The target is a clan AA aspartic protease from the PVC group.

Target sequence: MIWGVVNARREAVVTLHLRGPDGAEISVDAVVDSGFSGSLTLPAATVTTLGLTRQSGGSAIFADGSSHSFDIFAAEVEWDGNWRTILVSAVGTETLMGMGLLVGHELRIEVVPGGEVEINPLP

Starting binder sequence: RRPELRLEGFPDLEDALEAAQDFLRLEERIPLEVTEEGERSARFVDADGNRWVLMAERDDSGDPPRFDFTLIQIN

Predicted complex (target, then binder):
Amino acid sequence: MIWGVVNARREAVVTLHLRGPDGAEISVDAVVDSGFSGSLTLPAATVTTLGLTRQSGGSAIFADGSSHSFDIFAAEVEWDGNWRTILVSAVGTETLMGMGLLVGHELRIEVVPGGEVEINPLP
Amino acid sequence: RRPELRLEGFPDLEDALEAAQDFLRLEERIPLEVTEEGERSARFVDADGNRWVLMAERDDSGDPPRFDFTLIQIN
């Protein structure tokens, strides 16, 4: 069982335990985002702290000549009592957990400030 | 001058498609709806009715092999 809480902004927040390839461990608070299909986004500073290694990525060139890029990294998250390898996007400044991490699980949210968030394996 | 996204080092079309949709949705606020998905390509439409194509590029060097893709807006 993975547990979290709804904050004052009515976001479902879950604390995740992450580990990098060199054994660095940190805890992050991730906002659950069911509109995000990947597993996890992290700020660039967090990626650096964990020493994550780029796996893949992309770059975009738009009509106005501006360009943007993103990188995909591998990290471990403690999930259901085990370390699980996931892909992490260094996009934006927020830590979001998405549907990719929730596969095979039930998400329950009591949507009030201080409300309970529970993530349980499906049978 | 059309928007172009280059995607590097993905294991397959499914991962590249997911990453492109997530990036465009989260960073650029351009949600894409898949309209067709083939073995090496996918087609999309955005909220304004623009059409997009994701196409595989040959790049199977390395172990395990990885592939690049290009996503472009078409008219």

All structures and binding outcomes described here are computed predictions, not measurements.

The first design makes three substitutions in the binder: F to L at position 10 in the first strand, and A to L at position 19 and E to D at position 28 in the first helix. It scores below the starting sequence, which remains the baseline. Neither binder is placed on the target with confidence, so there are no reliable contacts to explain the difference.

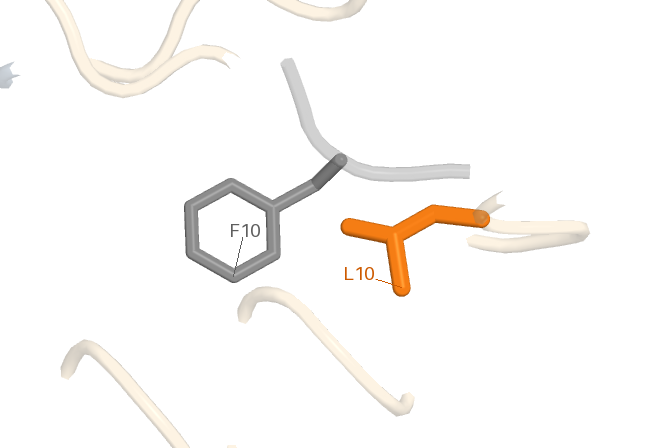
F to L at position 10, with the old binder overlaid on the new pose and no target residue near enough to draw; close-ups show old side chains in gray, new ones in orange and target residues in blue. Throughout, dashed lines are the polar contacts of just the one model drawn; the discussion ignores those that don't recur across predictions.

The next design combines E to R at position 4, R to Y at position 25 and F to L at position 44. The calculation favors it, and it becomes the baseline. A definite pose now emerges. In the binder's first strand, R4 forms a backbone hydrogen bond with target I61, as paired beta strands do. From the helix, Y25 lies against the target loop residues D33, G35 and F36 and hydrogen-bonds to D33. Binder L44, in the third strand, makes no lasting contact. The tyrosine is a plausible contributor, but the three substitutions share the credit.

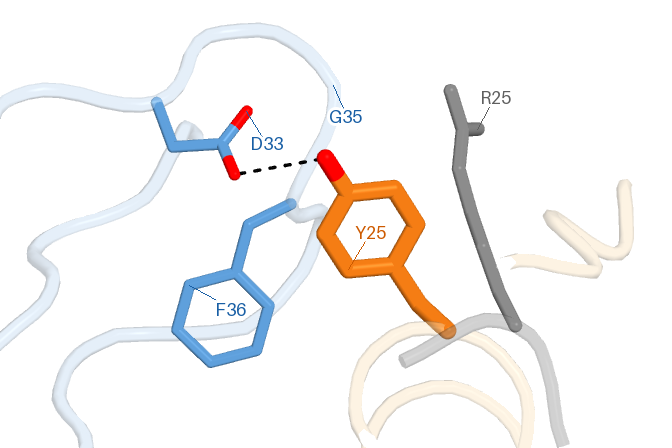
R to Y at position 25, beside target D33, G35 and F36.

With A to E at position 19, the binder is predicted to bind more weakly, and alanine stays. The glutamate still touches target I72 and adds a hydrogen bond to target S89. However, binder F10 loses I72, and binder F23 loses target H68. A longer, charged side chain probably crowds this hydrophobic spot, costing more than the new bond returns.

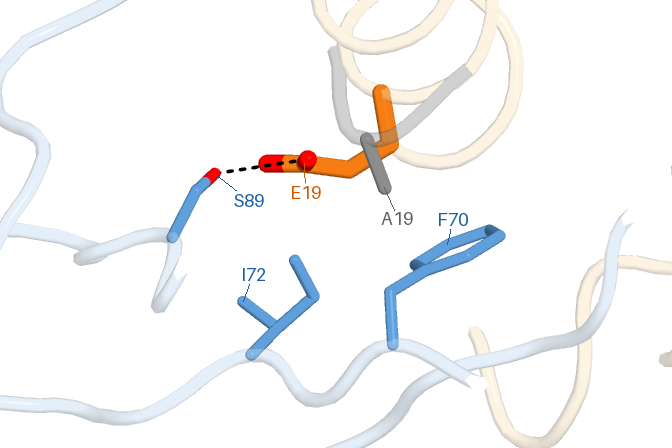
A to E at position 19, with target F70, I72 and S89.

Changing Y to H at position 25 is disfavored by the calculation. Histidine keeps only the contact with target G35, giving up D33 and F36. New contacts elsewhere, including a salt bridge from binder E8 to target R54, do not compensate. The smaller, more polar ring seems to cover this loop less well, and the baseline keeps its tyrosine.

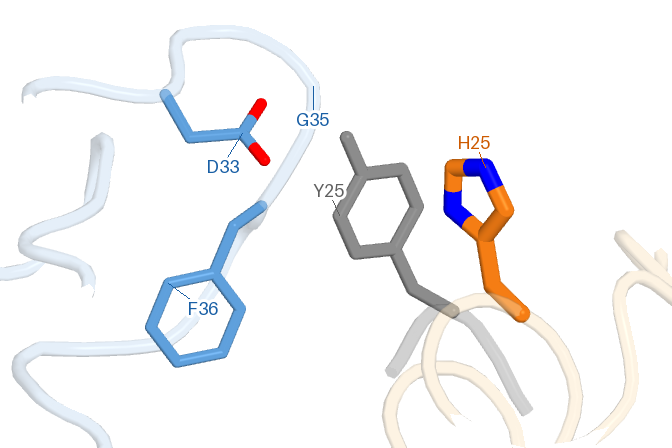
Y to H at position 25, next to target D33, G35 and F36.

P to D at position 3, in the loop before the first strand, scores about level with the baseline and is not adopted. Aspartate rests against target F62, as proline does, and adds a hydrogen bond to the backbone of target A63. An extra bond need not be a net gain, since a polar group must shed water to form it.

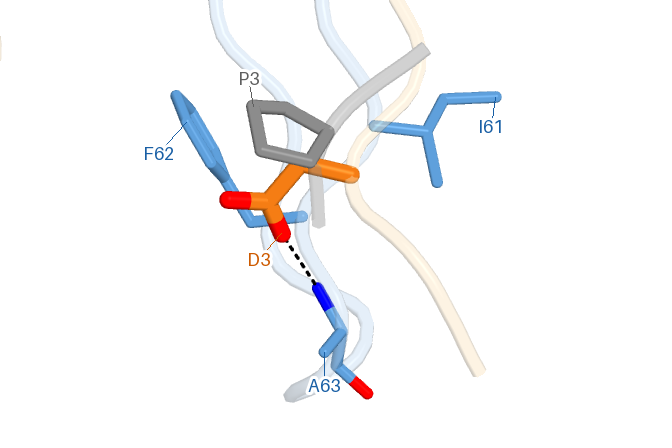
P to D at position 3, with target I61, F62 and A63.

Substituting Q to A at position 21 leaves predicted binding essentially unchanged. This helix glutamine only grazes target S37, and alanine has no persistent partner, so the position appears to contribute little. The baseline is unaltered.

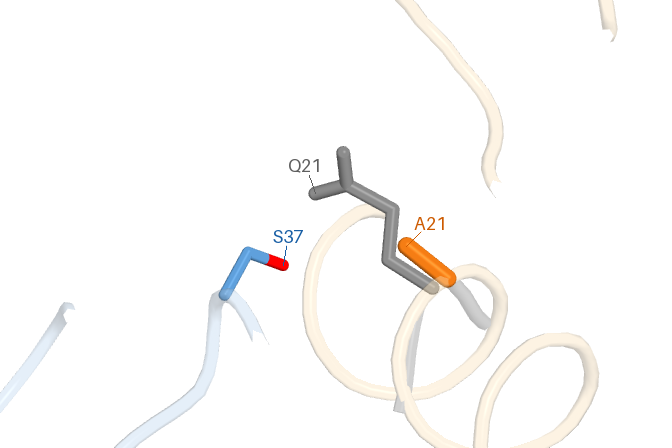
Q to A at position 21, near target S37.

Another design brings together R to S at position 6, E to H at position 8 and L to M at position 26. The calculation shows no clear preference, so none is carried forward. Binder positions 6 and 8 keep their backbone hydrogen bonds to target S59 and G57, bonds that need no particular side chain. In the helix, M26 retains target T41 and V91 and trades F36 for L96, while binder D22 loses a hydrogen bond to the backbone of target G38. One hydrophobic side chain may simply be standing in for another.

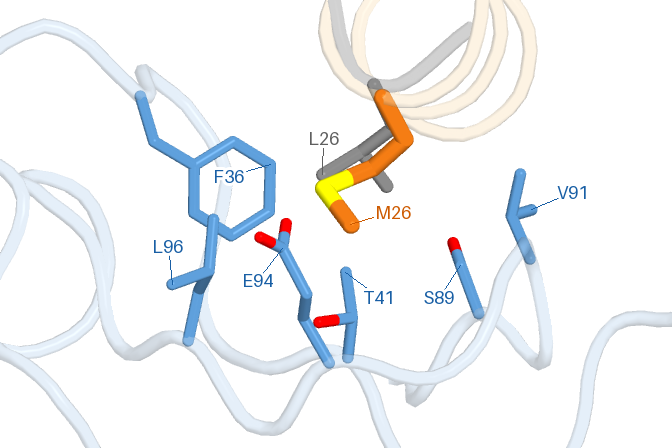
L to M at position 26, among target F36, T41, S89, V91, E94 and L96.

P to T at position 3 scores above the baseline and is kept. Threonine preserves the packing on target F62 and hydrogen-bonds to the backbone of target A63, while binder E27 gains contact with target H68. Aspartate made the same local contacts without benefit, so the bond alone is not the explanation. Threonine may do better because it is uncharged and its branched side chain suits an extended backbone.

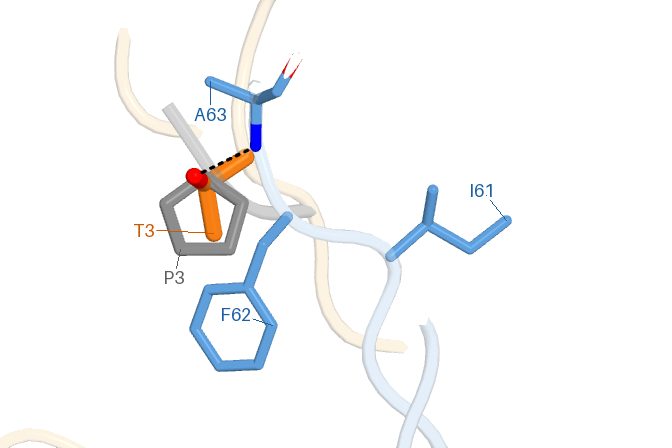
P to T at position 3, alongside target I61, F62 and A63.

The design with L to F at position 5 is predicted to bind more weakly, so leucine remains. Leucine sits on target A60, and phenylalanine reaches F62 as well. Binder D22 gains a hydrogen bond to target S37, but binder A19 comes away from target I72. A bulkier residue on the strand may shift the way the helix is seated.

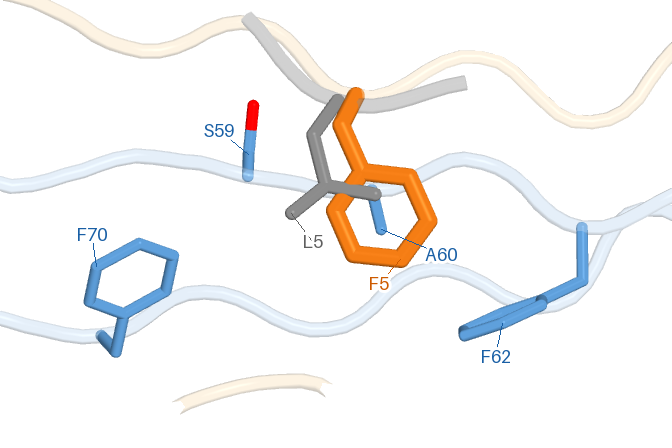
L to F at position 5, with target S59, A60, F62 and F70.

Taken together, R to H at position 6, Y to L at position 25 and E to L at position 28 are disfavored by the calculation and dropped. Binder H6 keeps the backbone bond to target S59, and L28 touches target H68 as well as F62. L25, however, merely brushes target G35. Some polar contacts appear elsewhere, but binder A19, F23 and L26 lose target I72, A60 and T41, respectively. Given the histidine result, removing the tyrosine is a likely cause, although this design does not isolate it.

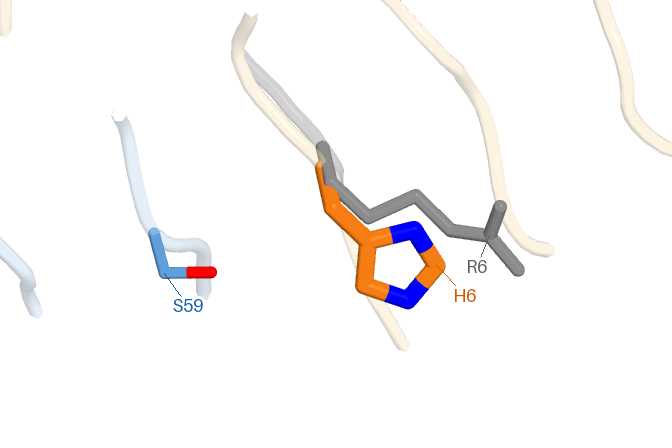
R to H at position 6, beside target S59.

E to R at position 28 is predicted to bind more tightly, giving a new baseline. Like glutamate, arginine lies against target F62, and it also forms a salt bridge with target D64 and a hydrogen bond to target S66. The gain could come from these new bonds or from removing a negative charge near D64, since the substitution does both at once.

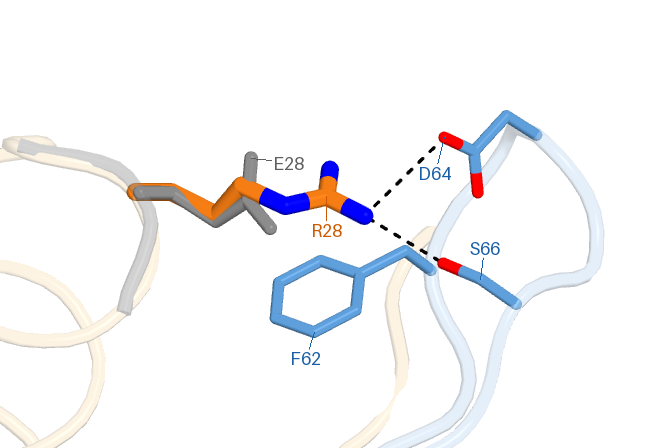
E to R at position 28, with target F62, D64 and S66.

One residue back along the helix, E to F at position 27 scores below the baseline and is set aside. Glutamate contacts target F62 and H68 and hydrogen-bonds to H68. Phenylalanine touches H68 and target V91 but loses F62 and the bond, and binder A19 again leaves target I72. A flexible polar side chain appears to fit here better than a rigid ring.

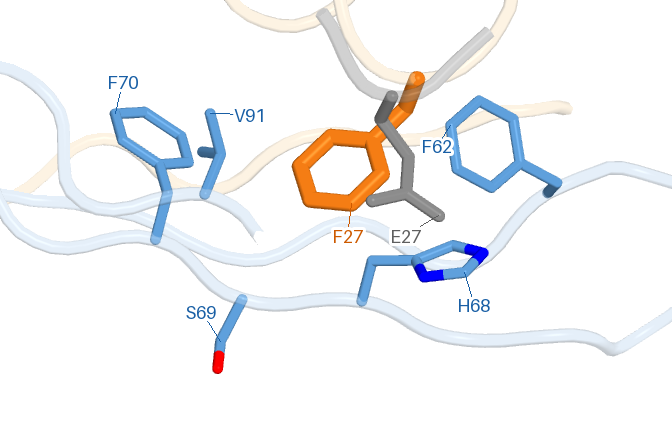
E to F at position 27, among target F62, H68, S69, F70 and V91.

Next come R to M at position 1, L to M at position 7 and R to K at position 29. The calculation disfavors the set, and the baseline stands. Binder R1 lies against target A63 and G65 and hydrogen-bonds to the backbone of D64, whereas methionine scarcely reaches A63. Binder M7 keeps leucine's contact with target F70. In the loop after the helix, K29 loses the salt bridge that arginine makes with target E94, though binder E8 gains one with target R54. Arginine's reach may matter at either loop position, but the effects cannot be separated.

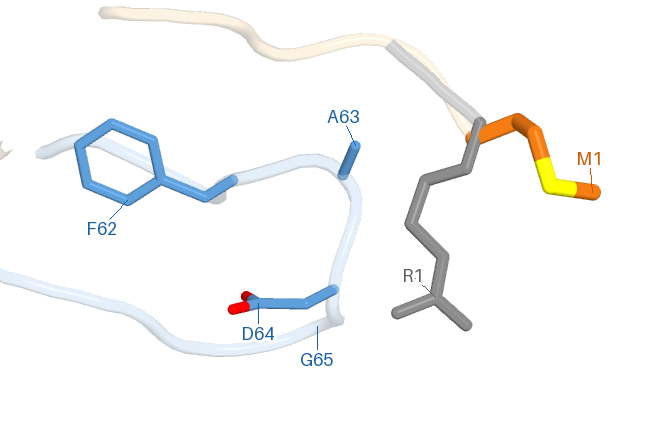
R to M at position 1, near target F62, A63, D64 and G65.

A design with R to E at position 6, G to N at position 9 and F to V at position 23 is favored by the calculation, and all three enter the baseline. Binder E6 keeps the backbone bond to target S59. Where glycine hardly touched the target, N9 hydrogen-bonds to the backbone of Q55 and uses its own backbone to bond with S56. V23 retains only target F70, giving up phenylalanine's contacts with A60, F62 and H68.

The surroundings adjust too. Binder E8, E18 and D22 gain contacts with target G58, L87 and S89, respectively, while binder F10, D22 and L24 lose those with G57, G38 and F62. Longer strand pairing and a reseated helix could account for the gain, though no single substitution can be credited.

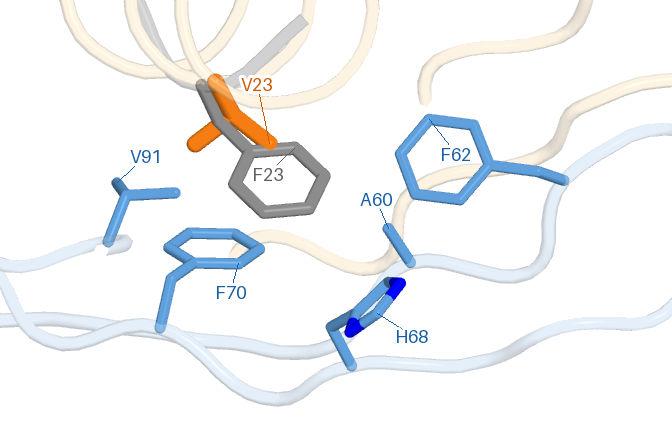
F to V at position 23, with target A60, F62, H68, F70 and V91.

Combining L to W at position 7, R to K at position 29 and R to S at position 66 gives a design that scores far below the baseline and is discarded. Binder W7 still meets target F70, but its neighbors E8 and N9 lose their contacts with target G58 and Q55, and binder E18 leaves target L87. Tryptophan may be too large to let the strand lie close. Lysine at 29 again lacks the salt bridge to target E94, and position 66, in the binder's fifth strand, loses a marginal contact with target Q55 and S56. Any of these may contribute.

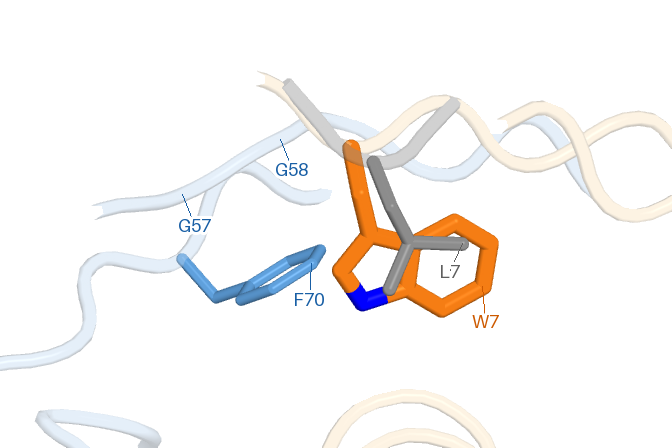
L to W at position 7, beside target G57, G58 and F70.

R to G at position 1, E to L at position 8 and R to V at position 28 are together predicted to bind far more weakly, and are not retained. Binder G1 keeps only a faint contact with target A63. L8 preserves the backbone bond to target G57 but no longer rests on G58. V28 loses target F62, D64 and S66 altogether, and binder E18 and D22 leave target L87 and S89. Shortening both arginines plausibly loosens the hold on the target's turn around A63 and D64, though the individual shares are unknown.

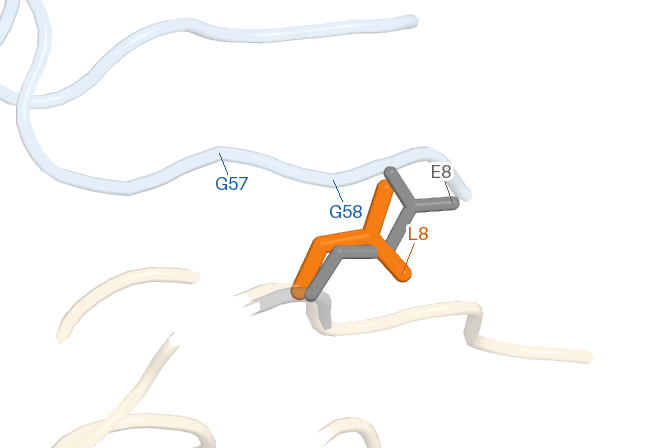
E to L at position 8, with target G57 and G58.

Y to F at position 25 scores about the same as the baseline, which keeps tyrosine. Phenylalanine cannot make the hydrogen bond to target D33, yet it covers D33, G35 and F36 as before. Set beside histidine and leucine, this suggests that the broad aromatic ring matters and the hydroxyl adds little.

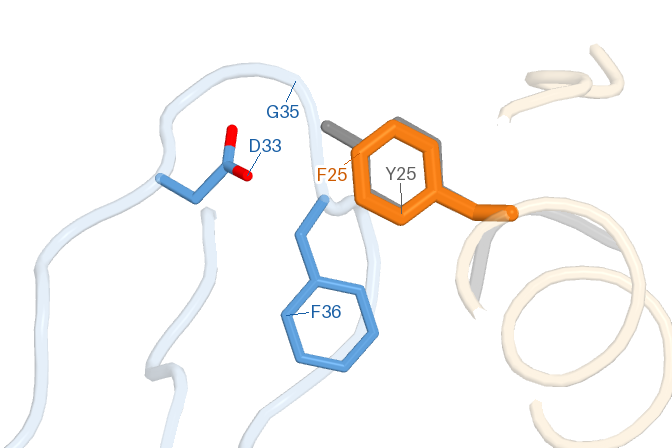
Y to F at position 25, against target D33, G35 and F36.

With R to Q at position 28, predicted binding hardly changes, and arginine is retained. Glutamine stays on target F62 without the salt bridge to D64 or the hydrogen bond to S66. Those bonds therefore look dispensable, and arginine's advantage over glutamate more likely reflects the removal of a negative charge near D64.

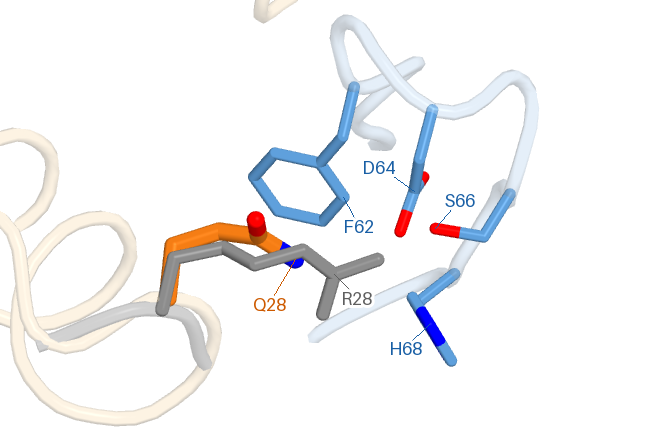
R to Q at position 28, with target F62, D64, S66 and H68.

The best design overall has a confidently modelled interface and scores far above the start. It carries T3, R4, E6, N9, V23, Y25, R28 and L44 in place of the original residues.

Final binder sequence: RRTRLELENFPDLEDALEAAQDVLYLERRIPLEVTEEGERSARLVDADGNRWVLMAERDDSGDPPRFDFTLIQIN

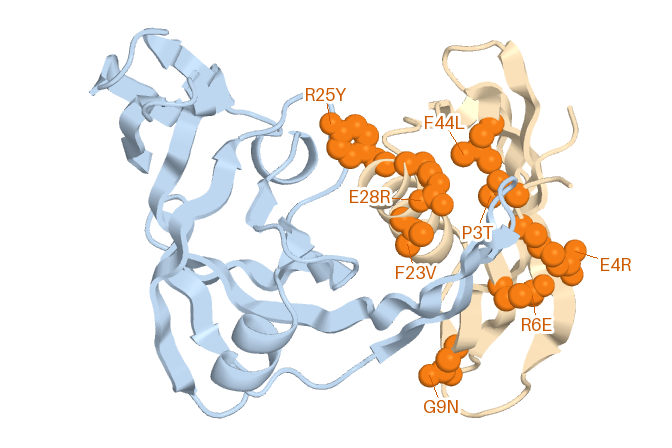
The whole final complex, with the target in pale blue, the binder in pale orange and side chains that differ from the start as orange spheres.

Against this target, the predictions favor a binder strand that pairs with the target strand from Q55 to I61, with a helix packed alongside. Binder positions 4, 6, 8 and 9 supply backbone hydrogen bonds, and the side chains at 6 and 8 appear to have some freedom. Threonine is preferred at binder position 3, and leucines at 5 and 7 suit target A60 and F70, with F10 against I72.

On the binder helix, the predictions favor alanine at 19 against target I72, a tyrosine or phenylalanine at 25 over D33, G35 and F36, and a hydrophobic residue at 26 near T41 and V91. Valine at 23 belongs to a favored combination. Long polar side chains suit the end of the helix, with glutamate at 27 and arginine or glutamine at 28. Arginines at binder positions 1 and 29 are worth keeping, although their replacements appear only in combinations.

The calculations argue against large rings at binder positions 5 and 27, and probably 7, against glutamate at 19 or 28, and against a smaller side chain at 25. An added hydrogen bond or contact does not reliably improve predicted binding, especially when it comes at the expense of packing elsewhere.